Designing a nanobody against a DUF2442 domain-containing protein

A phenylalanine on one of the target's helices, touched by three residues of the starting nanobody, marks this site on a DUF2442 domain-containing protein from Pseudomonadota. All structures and statements about binding here come from computation, not from experiment.

Target: MYPSVKHVVPAEDYTLSIDFDNGERGTLDMKPFLDFGVFQRLKDRAAFNRVRVVFDTVEWDTGIDLDPEFVYRKCRLLNTQQSDAPTHISESAKPA

Starting nanobody: EVQLVESGGGLVQAGGSLRLSCVASGITVEDAALAWYRQPPGNERDWVATILLGIRDHADSVKGRFTVSRDNAKNTLYLQMNSLEPEDTATYYCWDEQRNIWGQGTLVTVSS

Predicted starting complex, target first:
Amino acid sequence: MYPSVKHVVPAEDYTLSIDFDNGERGTLDMKPFLDFGVFQRLKDRAAFNRVRVVFDTVEWDTGIDLDPEFVYRKCRLLNTQQSDAPTHISESAKPA
Amino acid sequence: EVQLVESGGGLVQAGGSLRLSCVASGITVEDAALAWYRQPPGNERDWVATILLGIRDHADSVKGRFTVSRDNAKNTLYLQMNSLEPEDTATYYCWDEQRNIWGQGTLVTVSS
């Protein structure tokens, strides 16, 4: 059973920042998939940005959607430990 | 060698449902960009639906009625067709976009 997508934010580099309902967060890189057929329409940045949570996953306004299992399995989870002190850690030090 | 074999076509009444299968060998369906196309009698081949991993899209004419899916354990691509209309009559083909390989097709006939 795979966690449901709770929140999604598209980025300029064709990645999605995803929050799951189990508290996990991650990044899904869409670039490897955008060279294939009908999915090339998402290379248009305006189209890529029109993504939203629908039920337990994400869907673009074009109607393209993602299988929830795929989202969770391919997401690079951001559970990597911070090596550092609890204060003065800049949130902007995380990867862009 | 890569092969795609469609099945599940047949004669069905308007309003009915049918599920087409495309069994793949020589590739892993989970990793492939696969599509359904259809060719109505005497017409050009039209795109129906595409799946790449967990990314799916459907033609406007079938949206809400047809759903592409896959079963990785059986290495099989599916097309679930509901609310069939006579205009859906066609030979349906499975296509591997990356390798440009087509199946032999399966005929769907929708009678009114």

Numbering runs sequentially along each chain, not by an antibody scheme. That phenylalanine is the target's F39, flanked by a greasy patch (M30, F33, F36, V38, L66, F70) and a strand carrying D65. Each candidate makes one substitution in the current lead, initially the starting nanobody.

Candidate 1. What does A33L do in CDR1? Prediction: affinity is higher, and this becomes the current lead. Alanine packs against the target's F36, while leucine only grazes F36, G37 and F39. The binder's E97 also loses its hydrogen bond to the target's G37 backbone, so the contacts do not readily explain the gain.

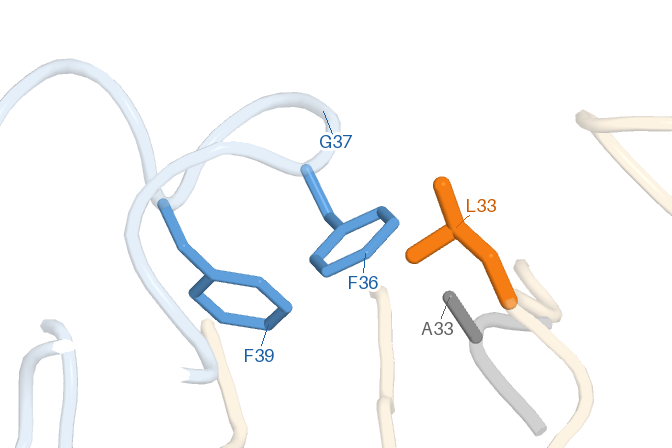
A33L near the target's F36, G37 and F39, with the old side chain gray, the new one orange and target residues blue. Dashes in these pictures mark polar contacts in a single prediction; the description keeps to bonds found in a majority of the models.

Candidate 2. How does L33P fare at the same position? Prediction: it is less likely to bind, by the model, and leucine stays. Proline rests on the target's F36 but gives up the light contacts with G37 and F39. Its shorter reach or rigid backbone may be the cost.

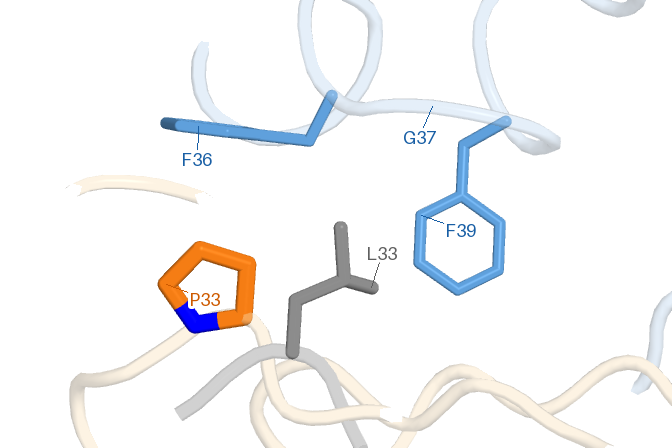
L33P beside the target's F36, G37 and F39.

Candidate 3. What follows from I55M in CDR2? Prediction: affinity is about the same, and isoleucine is retained. Isoleucine nestles among the target's M30, F33, F39, L66 and F70. Methionine keeps all but F70, suggesting that a flexible hydrophobic chain serves this pocket comparably well.

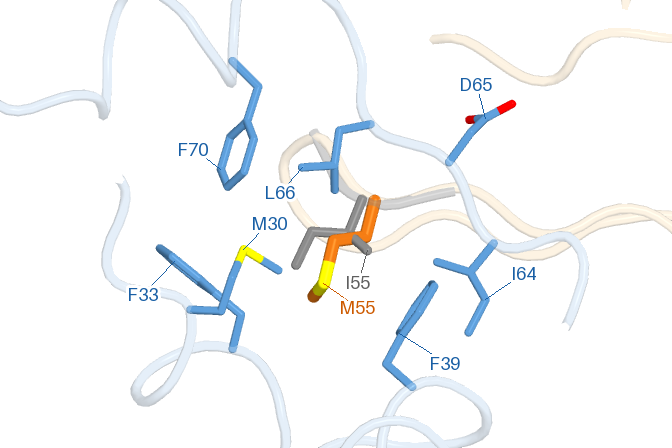
I55M among the target's M30, F33, F39, L66 and F70.

Candidate 4. And I55F? Prediction: affinity is lower, so the current lead stands. Phenylalanine meets the same target residues as methionine, but the binder's T50 loses V38 and F39, and its L53 loses F70. The stiff ring probably nudges neighboring residues off the target.

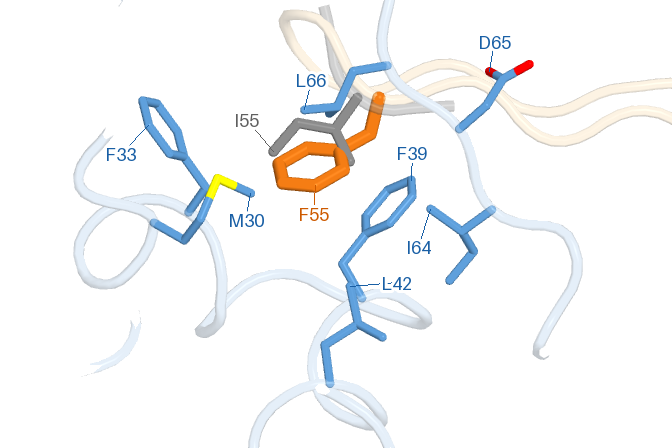
I55F with the target's M30, F33, F39 and L66.

Candidate 5. What is the effect of D57E in CDR2? Prediction: the model rates binding less likely, and aspartate remains. Both acids lie against the target's V38 and I64 and form a salt bridge with R41. The contacts leave the drop unexplained, though a more flexible chain may cost more to hold still.

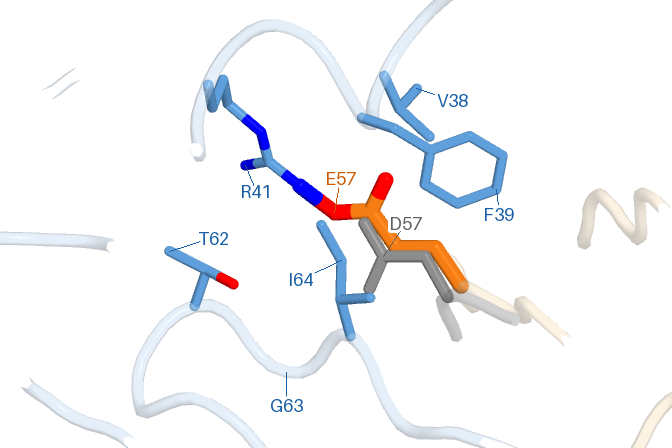
D57E next to the target's V38, R41 and I64.

Candidate 6. Where does T50V, in CDR2, leave the design? Prediction: affinity falls, and the substitution is dropped. Threonine touches the target's V38 and F39, whereas valine keeps only F39. The two are similar in shape, so the hydroxyl may help position this residue.

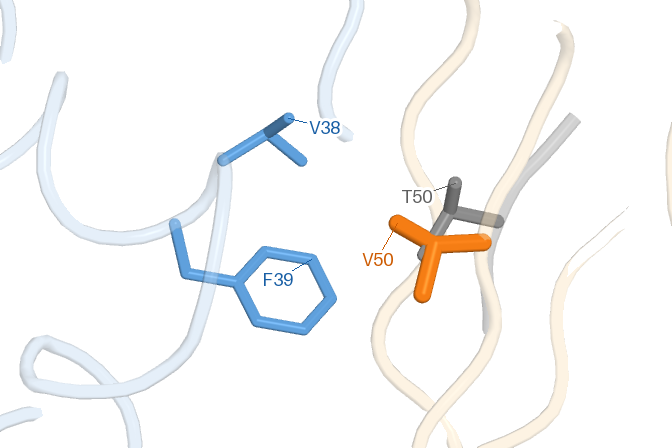
T50V facing the target's V38 and F39.

Candidate 7. What happens with L53P in CDR2? Prediction: it is far less likely to bind, by the model, and is discarded. Leucine lies against the target's F33 and F70; with proline, the nanobody cannot be placed reliably. Proline plausibly distorts the loop while removing hydrophobic surface.

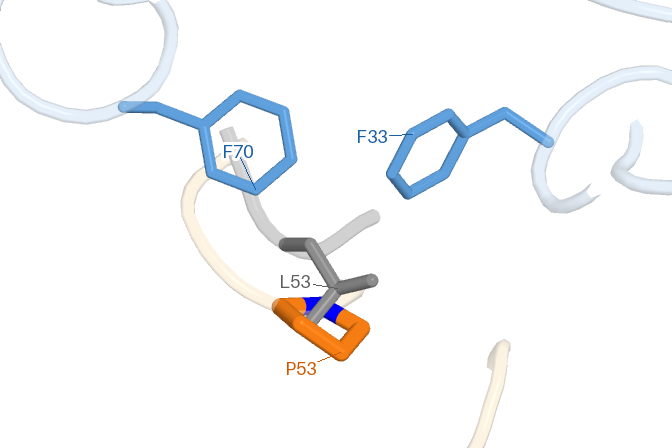
L53P shown with the target's F33 and F70.

Candidate 8. How does L53Y compare? Prediction: affinity rises, making this the current lead. Tyrosine keeps the target's F33 and F70 as partners, and its ring may suit their aromatic surfaces better. Elsewhere, the binder's L33 settles onto F39 and its framework K63 gains a salt bridge with the target's D65, which may contribute.

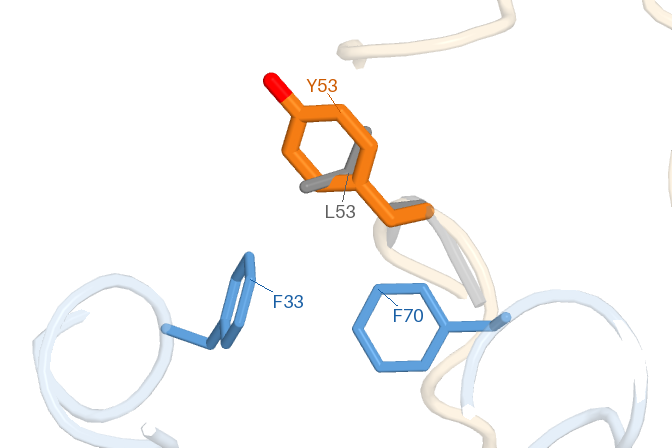
L53Y beside the target's F33 and F70.

Candidate 9. What does E97N bring to CDR3? Prediction: binding is less likely, by the model, so glutamate stays. Glutamate now only brushes the target's G37, and asparagine makes no lasting contact. So faint a contact hardly explains the loss, and the charge or length may matter indirectly.

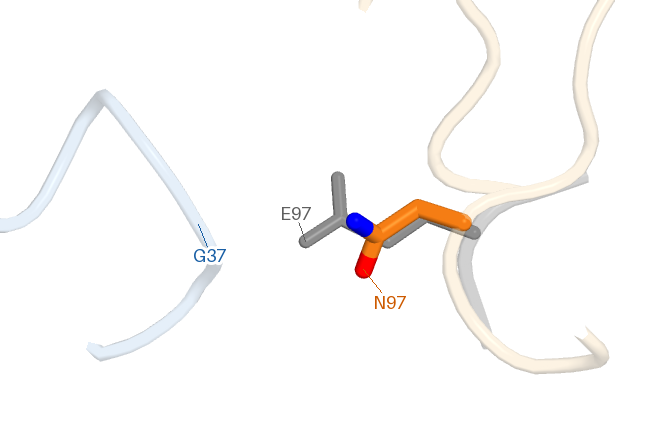
E97N near the target's G37.

Candidate 10. What comes of I55L? Prediction: affinity is higher, and leucine joins the current lead. Both isomers contact the target's M30, F33, F39, L66 and F70. With the partners unchanged, one can only infer that branching farther from the backbone fits the pocket more comfortably.

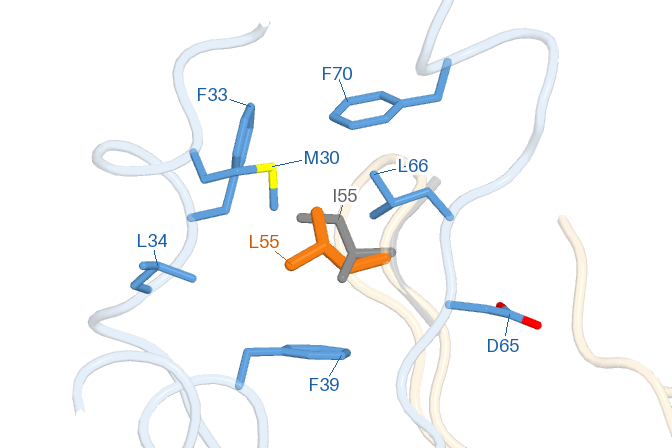
I55L among the target's M30, F33, F39, L66 and F70.

Candidate 11. How does the design respond to D57P? Prediction: affinity is much lower, and the substitution is set aside. Aspartate's contacts with the target's V38, I64 and R41 give way to no dependable arrangement of the complex. Proline cannot form the salt bridge and may bend the backbone beside the binder's R56, which pairs with the target's strand.

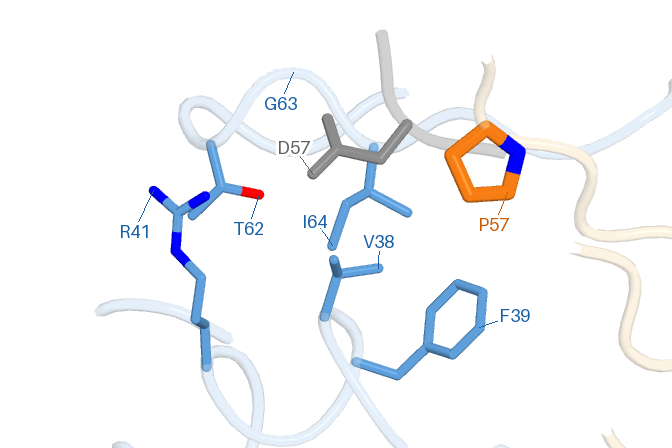
D57P shown with the target's V38, R41 and I64.

Candidate 12. What about L55S? Prediction: the model finds binding far less likely, and leucine is kept. Leucine fills the pocket formed by the target's M30, F33, F39, L66 and F70, while serine yields no trustworthy complex. A small polar side chain presumably leaves that greasy space empty.

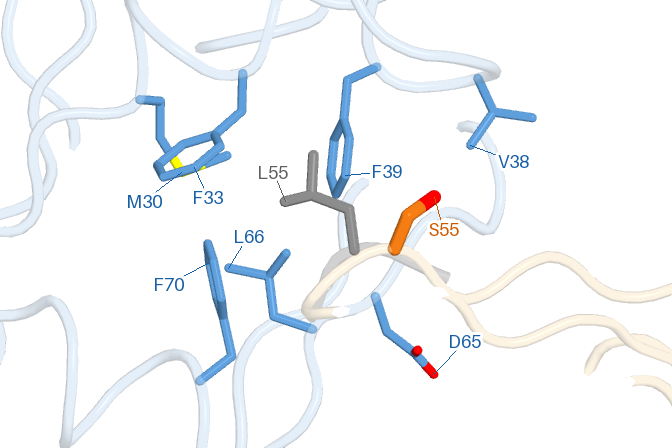
L55S with the target's M30, F33, F39, L66 and F70.

Candidate 13. What does G54K do in CDR2? Prediction: affinity drops sharply, so glycine remains. Glycine forms a backbone-to-backbone hydrogen bond with the target's D67. Lysine might seem to complement that acid, yet no convincing binding position emerges. The loop may need glycine's backbone freedom or lack room for a side chain.

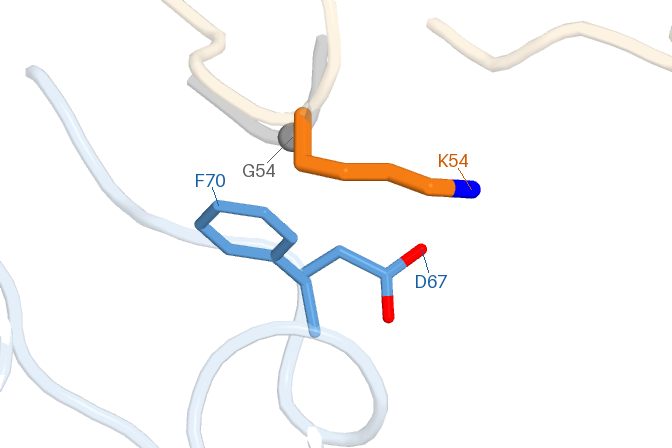
G54K near the target's D67 and F70.

Candidate 14. How does R56F play out in CDR2? Prediction: it is less likely to bind, by the model, and is not carried forward. Arginine meets the target's D65 through packing, a salt bridge and a backbone hydrogen bond. Phenylalanine keeps only the hydrogen bond and leans on D67, while the binder's L52 loses the target's F33. This acidic stretch seems to prefer a positive charge.

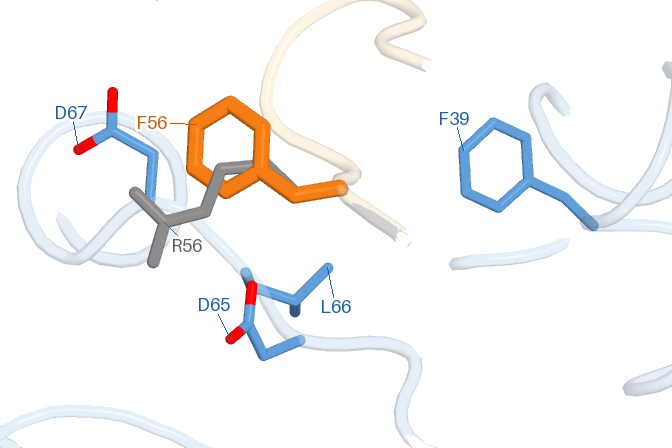
R56F alongside the target's D65 and D67.

Candidate 15. What is the outcome of I51W in CDR2? Prediction: affinity is lower, leaving the current lead unchanged. Isoleucine skims the target's F39, whereas tryptophan presses against D67. A bulky ring may be a poor partner for that acid, or may disturb the loop.

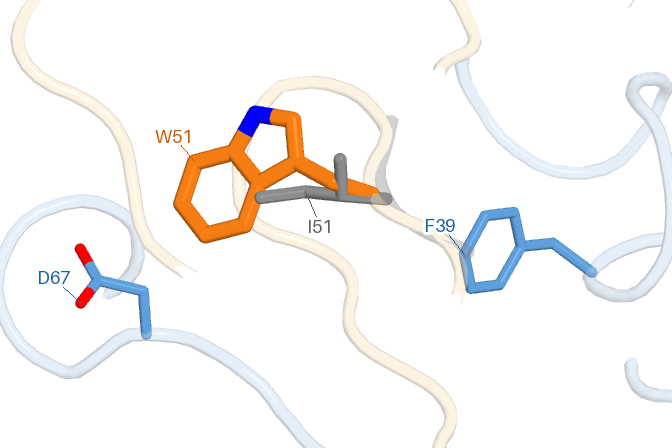
I51W with the target's F39 and D67.

Candidate 16. And Q98M in CDR3? Prediction: binding is about as likely as before, by the model, and glutamine stays. Methionine turns a glancing touch on the target's F36 into closer packing. This apparently peripheral contact seems to add little.

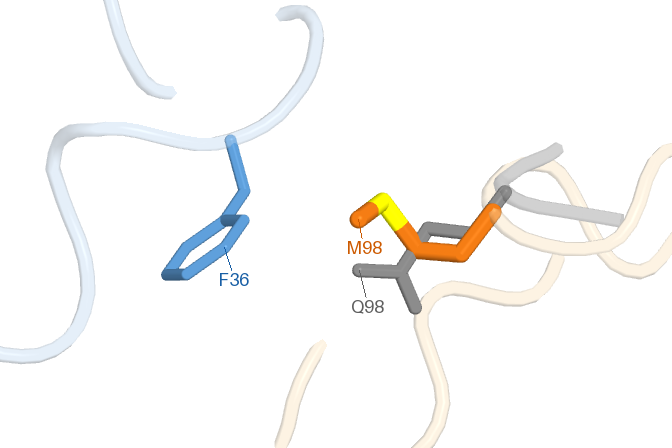
Q98M next to the target's F36.

Candidate 17. What results from D57Y? Prediction: the model makes binding more likely, and this becomes the current lead. Tyrosine keeps the target's V38 and I64, adds packing against F39, R41 and G63, and trades the R41 salt bridge for a hydrogen bond. The broader contact probably outweighs the lost charge pair.

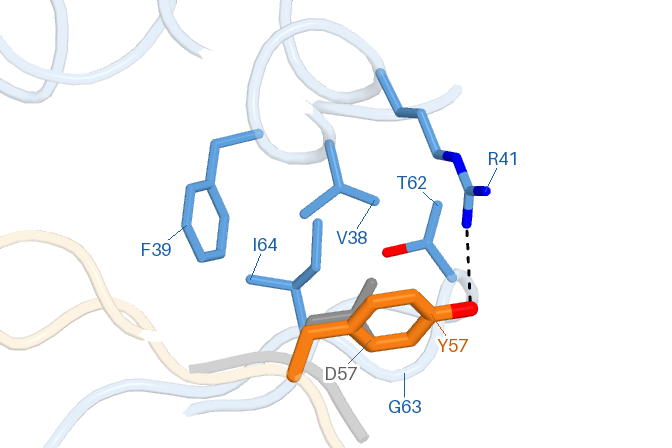
D57Y among the target's V38, F39, R41, G63 and I64.

The best design overall is candidate 17, carrying A33L+L53Y+I55L+D57Y. Its predicted affinity is far higher than that of the starting nanobody, and its interface is modelled with confidence.

Final nanobody: EVQLVESGGGLVQAGGSLRLSCVASGITVEDALLAWYRQPPGNERDWVATILYGLRYHADSVKGRFTVSRDNAKNTLYLQMNSLEPEDTATYYCWDEQRNIWGQGTLVTVSS

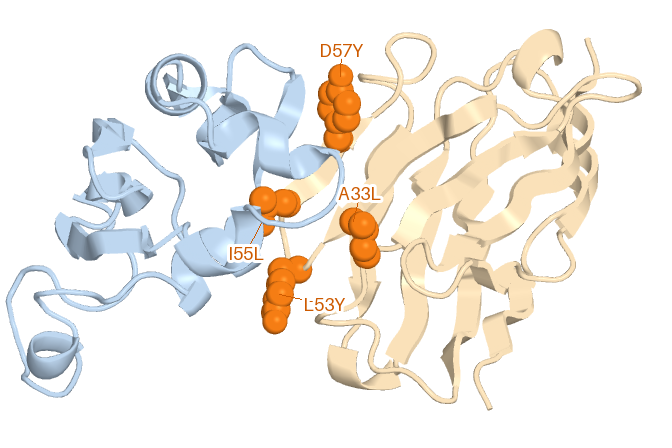
The whole final complex, with the target pale blue, the binder pale orange and side chains that differ from the start as orange spheres.

For this target, the predictions favor an interface carried mainly by CDR2. Binder position 55 needs an aliphatic side chain, best of those tried leucine, in the pocket of M30, F33, F39, L66 and F70. Tyrosine is preferred at 53, against the target's F33 and F70, and at 57, spanning V38, F39, R41 and I64. The binder's L33 and L52 cover the target's F36 and F39, and its T50 covers V38 and F39.

Along the target's acidic edge, the predictions favor keeping the binder's G54 and R56, with their backbone hydrogen bonds to D67 and D65 and the arginine's salt bridge. Framework K63 adds a salt bridge, in the final model to the target's E59. In the binder, they disfavor proline at 33, 53 or 57, serine or phenylalanine at 55, lysine at 54, and large rings at 51 or 56. Even the modest substitutions T50V, D57E and E97N lower predicted affinity.